User: The target is a bacterial DUF1963 domain-containing protein: MIKCNLISKISIFSDSNVIGRIGGNIPEFFLDKLDDIQGYKFYLTVQNPDDGHEYITIVIPERYDDMIDNNIYPNCSVKVITHNFSDESNNDAFTIKHINKAAIVGYDKVESEEFDFITKTEEARLIQSEDYYLDALQKDGYQFFMQIDEDYYPDALLDGDYIFGYGALYLYKKISGGNTIAGFWQYS

The starting minibinder is: MDEEIERLIAAADKLPLDRFGALRFENFKKLFARIQANPDISEADQRFLGRRLEKHKARLERLLQ

Folding the sequences together gives this model.
């Protein structure tokens, strides 16, 4: 009846209710699967709000031109890998140096139109309104899952450029369940 | 307000922007046009779009220095 969002926030001061991490080293899960992420850098890992045993890891292409040129499904170059909980490894070869590692905390149930760093909601809040972002996703039976918005970084998080050009990443899931993918990202 | 942004667009049109900078400049112009076309948008949408407009403005002002 009442529509609610689930949100999570980046926290640089507290580790209460930690459900993920932005920046730092790849999860230990990848140490025997490095081929799966060659050519990528680690962005974040976060608990799936719909399955507390599953974590969602997002890696981005090392070459930014590839990321810009390939930002819309089925050619979205942002890669999503799901796995069980995994501690941070000591392997820094995939680390984005200008992200100051921070906890992701949540998920909190909020009402109406409240958004934060990660927002699970029924309808994507788009930066760019063009319909062509959605066409192939709808055709292939994907529905909007949640979005990740760079507007919500704490001031001290980045020592360099925004990852998505002060933009947002939109994650999608098959209607039948299963695979979580990057549908598209939009820059400002 | 609107005149300030129009002047900024005109000045920034002359900048030697790199590839991604040019793409973001096109988005700034689209965002401005979208806000102009929809003067009665909700307070929440105004904040959402307005913060992005301000980020663009600040970036372009720095490049013009």
């Amino acid at each position: 009846m009442i529509k609610c969002n689930l949100i999570s926030k980046i926290s640089i001061f507290s580790d209460s209710n930690v459900i993920g991490r932005i920046g730092g080293n790849i999860p230990e899960f990848f140490l025997d699967k490095l081929d799966d992420i060659q050519g990528y850098k680690f962005y974040l890992t976060v608990q799936n709000p719909d399955d507390g045993h599953e974590y969602i890891t997002i890696v981005i292409p090392e070459r930014y031109d590839d990321m810009i040129d390939n930002n819309i499904y089925p050619n979205c170059s942002v890669k999503v890998i799901t796995h069980n909980f995994s501690d941070e490894s000591n392997n820094d070869a995939f680390t984005i140096k200008h992200i100051n590692k921070a906890a992701i905390v949540g998920y909190d149930k909020v009402e109406s139109e409240e958004f934060d760093f990660i927002t699970k909601t029924e309808e994507a809040r788009l930066i760019q309104s063009e319909d062509y972002y959605l066409d192939a996703l709808q055709k292939d039976g994907y529905q909007f899952f949640m979005q990740i918005d760079e507007d919500y970084y704490p001031d001290a998080l980045l020592d360099g450029d925004y990852i998505f050009g002060y933009g947002a990443l939109y994650l999608y899931k098959k209607i039948s369940g299963g695979n979580t993918i990057a549908g598209f990202w939009q820059y400002s | 307000m609107d005149e300030e942004i129009e002047r900024l667009i005109a000045a920034a049109d002359k900048l030697p922007l790199d590839r991604f900078g040019a793409l973001r400049f096109e988005n700034f112009k689209k965002l401005f046009a979208r806000i102009q076309a929809n003067p009665d948008i909700s307070e929440a949408d105004q904040r959402f779009l307005g913060r992005r407009l301000e980020k663009h403005k600040a970036r372009l002002e720095r490049l013009l220095q």

Expert: Every structure and binding outcome here is predicted, not measured.

User: What does the first step, Phe20Glu+His56Arg+Lys57Arg in the binder, do?

Expert: Phe20 rests against target Tyr64, Ile68, Gly165 and Tyr187, His56 meets target Ser188, and Lys57 has no lasting contact. Predicted affinity decreases sharply, leaving no reliable pose. Placing charge on a hydrophobic patch may contribute.

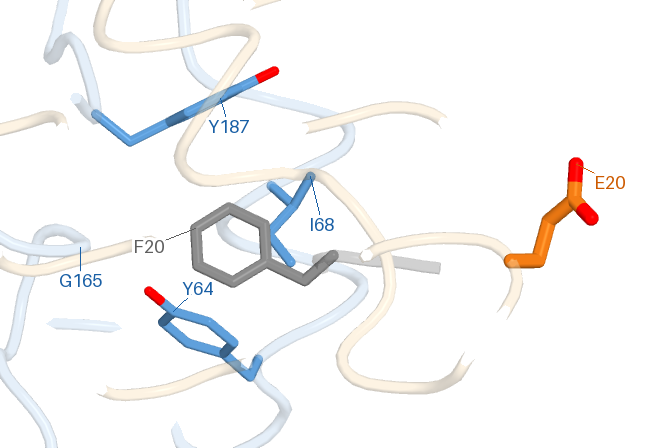
Phe20Glu overlaid on the starting pose (old side chain gray, new orange), with target Tyr64, Ile68 and Tyr187 in blue. The close-ups each come from a single predicted structure, whose polar contacts are dashed; only those that persist from model to model count as bonds in the text.

User: And Phe20Asp+Gln36Lys+Phe48Tyr?

Expert: Phe20 covers that patch, Gln36 lacks steady contacts, and Phe48 lies along target Arg125, Leu126 and Ile127. The modelled interaction gets weaker. Asp20 hydrogen-bonds to target Tyr64 and Tyr187, and Tyr48 to target Asp149, while Lys36 stays uninvolved. The new bonds probably cannot repay the lost packing.

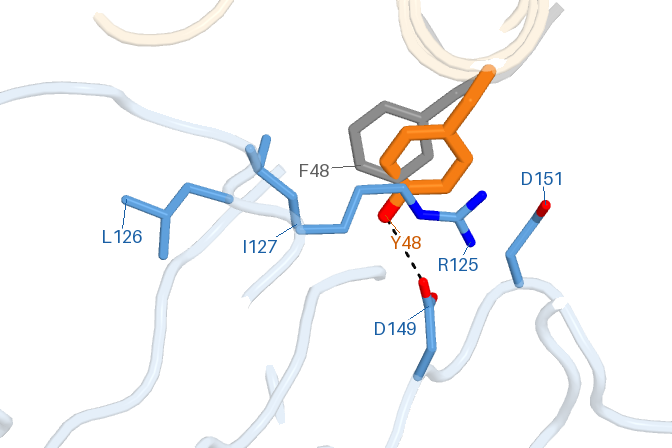
Phe48Tyr beside target Arg125, Ile127 and Asp149.

User: What about Phe20Glu+Arg24Leu?

Expert: Both original residues, on helix 2, touch target Tyr187. The predicted effect is negative. Leu24 keeps that contact, but Glu20 reaches only target Tyr64, suggesting that the phenyl ring's broad coverage matters.

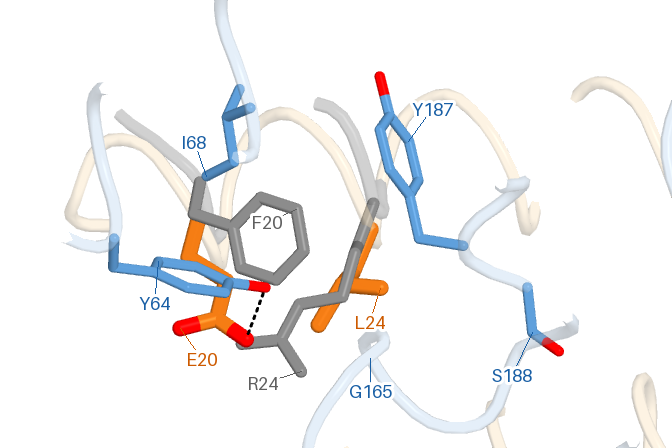
Phe20Glu+Arg24Leu near target Tyr64, Ile68 and Tyr187.

User: How does Asn27Val+Phe48Trp+His56Ser fare?

Expert: Asn27 hydrogen-bonds to the target's Tyr187 backbone, Phe48 lines its Arg125–Ile127 loop, and His56 meets its Ser188. Predicted affinity increases, and this design replaces the start as the reference for further mutations. Val27 sits against target Gln128, Tyr187 and Ser188, while Ser56 only grazes the last. Trp48 keeps the loop contacts and hydrogen-bonds to target Asp149. Its indole plausibly helps by doing both jobs, though no mutation is isolated.

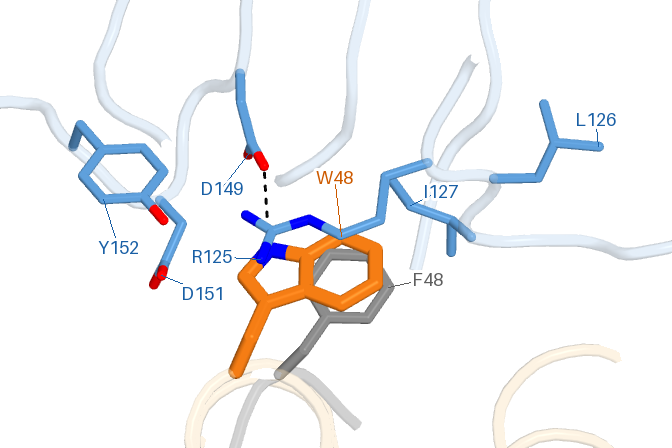
Phe48Trp with target Arg125, Leu126, Ile127 and Asp149.

User: What happens with Phe20Lys+Trp48Phe?

Expert: Phe20's patch now includes target Trp185, and Trp48 holds the target's loop and Asp149. This pair is predicted to weaken binding. Lys20 forms a salt bridge with target Asp161 but leaves most of the patch, and Phe48 cannot donate the hydrogen bond. Either loss could be responsible.

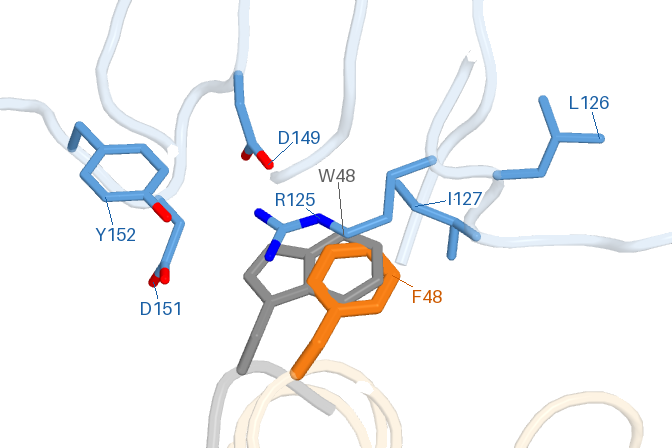
Trp48Phe beside target Ile127 and Asp149.

User: And Arg34Glu+Trp48Tyr?

Expert: Arg34 hydrogen-bonds to the backbone of target Leu126 and Ile127, the loop that Trp48 covers. The variant is expected to be a weaker binder. Glu34 bonds to target Ser129 instead, while Tyr48 retains only target Arg125 and Asp149. A looser hold on the loop is the likely cost.

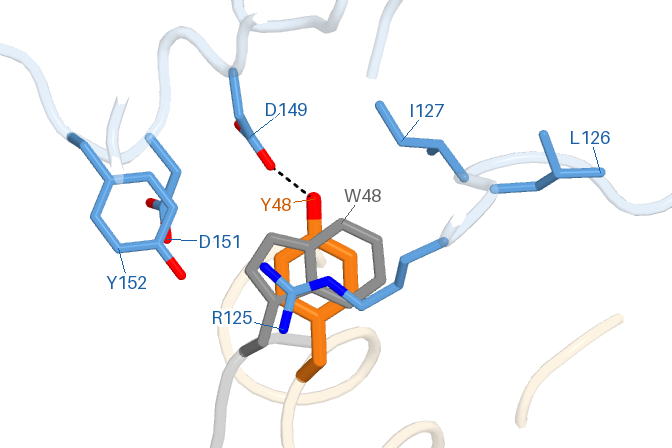
Trp48Tyr with target Arg125, Leu126 and Asp149.

User: What does Arg24Glu+Leu31Tyr+Ser56Thr do?

Expert: Arg24 bonds to the backbone of target Gly165 and Ser188, whereas Leu31 and Ser56 only brush the target. The modelled interaction gets much weaker, with no dependable pose. Glutamate cannot donate arginine's hydrogen bonds, and the larger Tyr31 may crowd the interface.

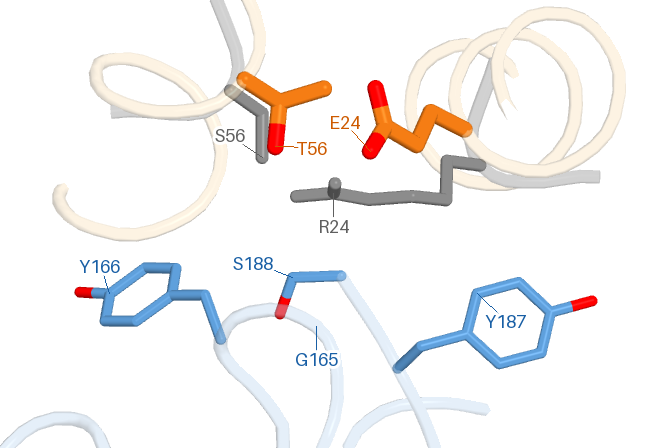
Arg24Glu+Ser56Thr near target Gly165 and Ser188.

User: How about Phe20Gln+Arg24Met+Arg34Gln?

Expert: Phe20 fills the hydrophobic patch, and both arginines grip target backbone. The predicted effect is strongly negative. Gln20 scarcely reaches target Tyr64 and Met24 has no stable partner, although Gln34 bonds to the backbone of target Ile127 and Ser129. Helix 2 probably loses two anchors together.

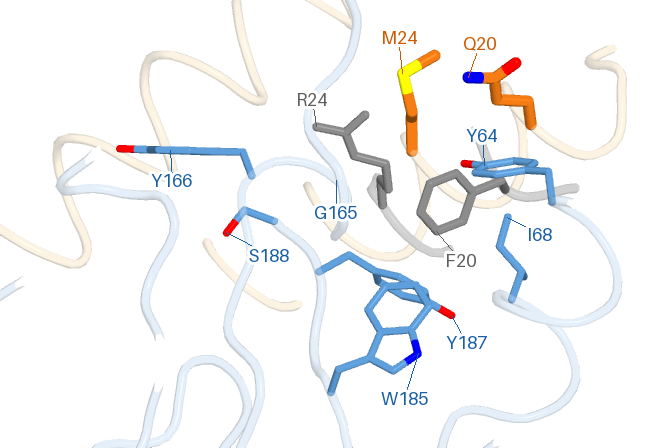
Phe20Gln+Arg24Met with target Tyr64, Gly165 and Tyr187.

User: What comes of Arg52Thr+Ser56Ala?

Expert: Arg52, on helix 3, pairs with target Asp149, lies against target Ile127 and Tyr166, and donates several hydrogen bonds. Ser56 skims target Ser188. Predicted affinity decreases greatly, and the binder's placement becomes uncertain. Threonine, short and neutral, seems unable to replace that network.

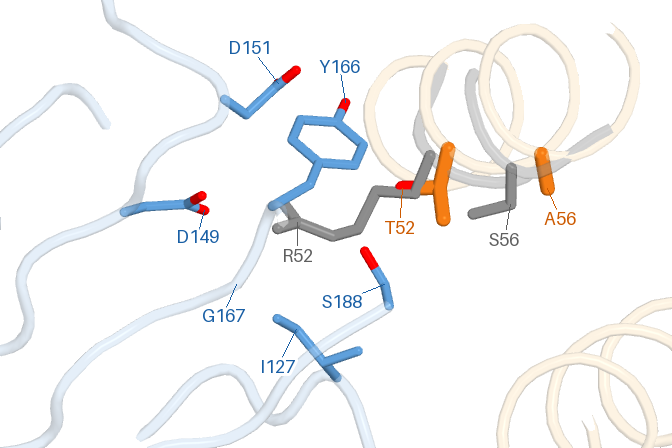
Arg52Thr+Ser56Ala overlaid on the reference pose, near target Asp149, Tyr166 and Ser188.

User: And Arg19Lys+Val27Gln?

Expert: Arg19 forms a salt bridge with target Asp69, and Val27 touches target Gln128, Tyr187 and Ser188. This step is predicted to strengthen binding and becomes the reference. Lys19 and Gln27 keep the same partners, so the contacts do not explain the gain.

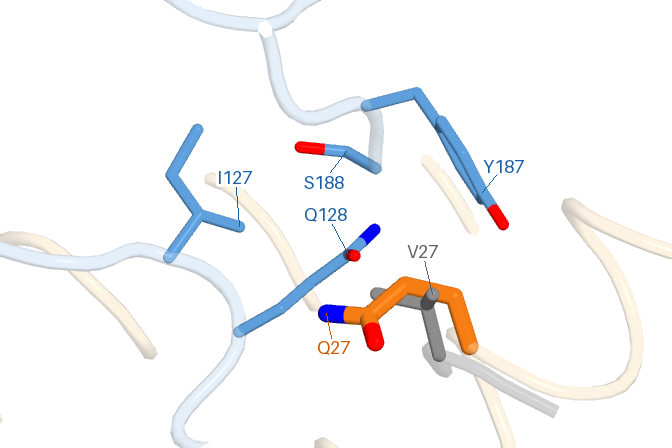
Val27Gln among target Gln128, Tyr187 and Ser188.

User: What about Asp45Tyr+Arg52Tyr?

Expert: Asp45 and Arg52 form salt bridges with target Arg125 and Asp149, respectively. The result is expected to be a far weaker binder, and no trustworthy pose emerges. Neutral tyrosines can preserve neither charge pair, which may be why.

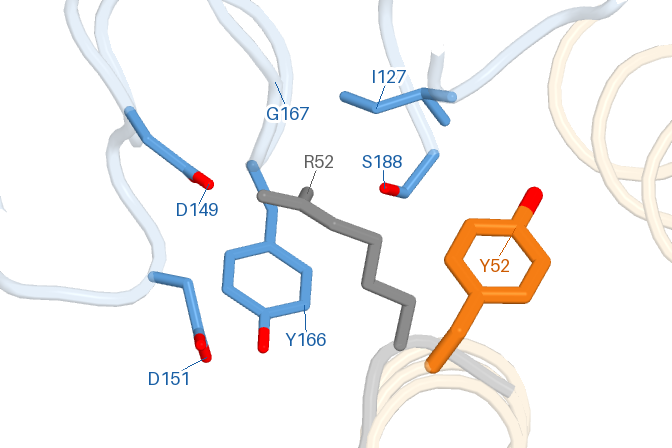
Arg52Tyr overlaid on the reference pose, beside target Asp149 and Tyr166.

User: How does Arg24Leu+Trp48Ser turn out?

Expert: Arg24 bonds to target Gly165 and Ser188, while Trp48 spans the target's Arg125–Ile127 loop and Asp149. The modelled interaction gets far weaker, without a clear pose. Presumably serine is too small to cover the loop, and leucine gives up the backbone bonds.

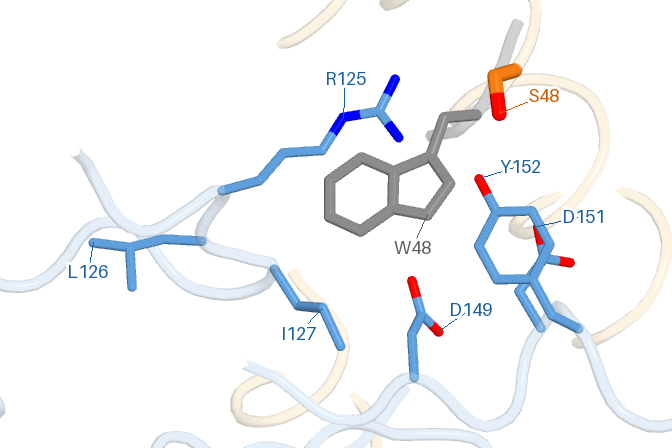
Trp48Ser overlaid on the reference pose, with target Arg125, Ile127 and Asp149.

User: And Phe20Tyr+Lys30Glu+Asp45Tyr?

Expert: Phe20 occupies the hydrophobic patch, Lys30 pairs with target Glu130, and Asp45 with target Arg125. Predicted affinity decreases steeply, and the new contacts are unresolved. Glu30 may repel target Glu130, and neither salt bridge can persist, so Tyr20's added hydroxyl cannot be judged separately.

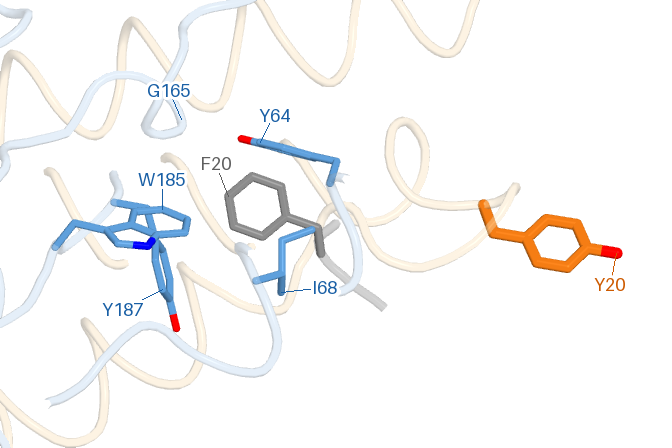
Phe20Tyr overlaid on the reference pose, near target Tyr64, Trp185 and Tyr187.

User: What happens with Arg24Leu+Asp45Glu+Arg51Met?

Expert: Arg24 holds target backbone, while Asp45 and Arg51 pair with target Arg125 and Asp151. These mutations are predicted to weaken binding greatly. All three new side chains make only glancing contact, even Glu45 with its charge preserved, and binder Phe20 loses part of its patch. The original polar links may keep the helices seated.

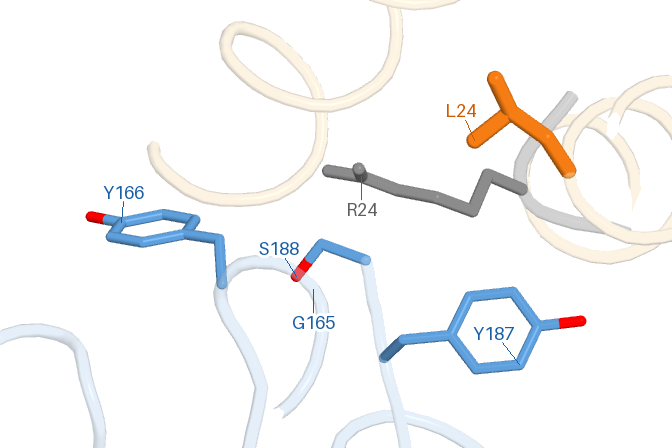
Arg24Leu beside target Gly165, Tyr187 and Ser188.

User: What about Leu49Trp+Arg51Phe?

Expert: Leu49 has no consistent target contact, and Arg51 pairs with target Asp151. The predicted effect is negative and large, with no reliable pose. Phenylalanine cannot form the salt bridge, and bulky Trp49 might disturb the binder's own packing.

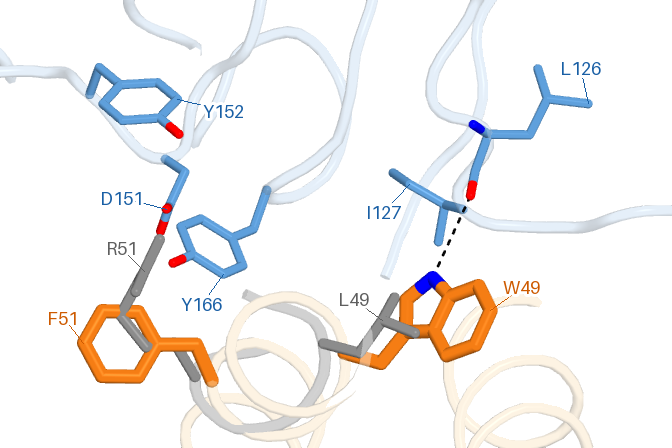
Leu49Trp+Arg51Phe near target Ile127, Asp151 and Tyr166.

User: Which design is best overall, and what does this target want?

Expert: The best carries Arg19Lys+Asn27Gln+Phe48Trp+His56Ser and is expected to be a much stronger binder than the start: MDEEIERLIAAADKLPLDKFGALRFEQFKKLFARIQANPDISEADQRWLGRRLEKSKARLERLLQ

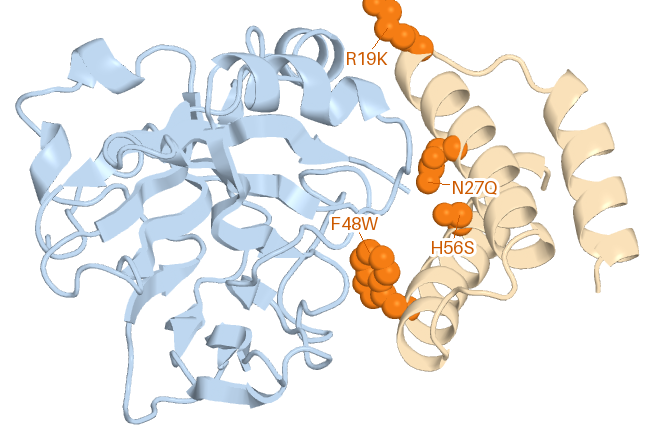
The final complex, with the target pale blue, the binder pale orange and side chains changed from the start as orange spheres.

On binder helix 2, the predictions favor a hydrophobic ring, Phe20, against the target's Tyr64, Ile68, Trp185 and Tyr187. Around it, Arg24 and Arg34 donate hydrogen bonds to target backbone, Gln27 packs beside target Tyr187, and Lys19 and Lys30 face target Asp69 and Glu130.

On helix 3, they favor Trp48, a large ring that covers the target's Arg125–Ile127 loop and bonds to its Asp149. They also favor complementary charges, with Asp45, Arg51 and Arg52 opposite target Arg125, Asp151 and Asp149.

Because the mutations come in groups, these individual roles are inferences. Still, the predictions argue against charged or strongly polar residues at binder position 20, smaller side chains at 48, and removing or reversing the charges at 24, 30, 34, 45, 51 and 52.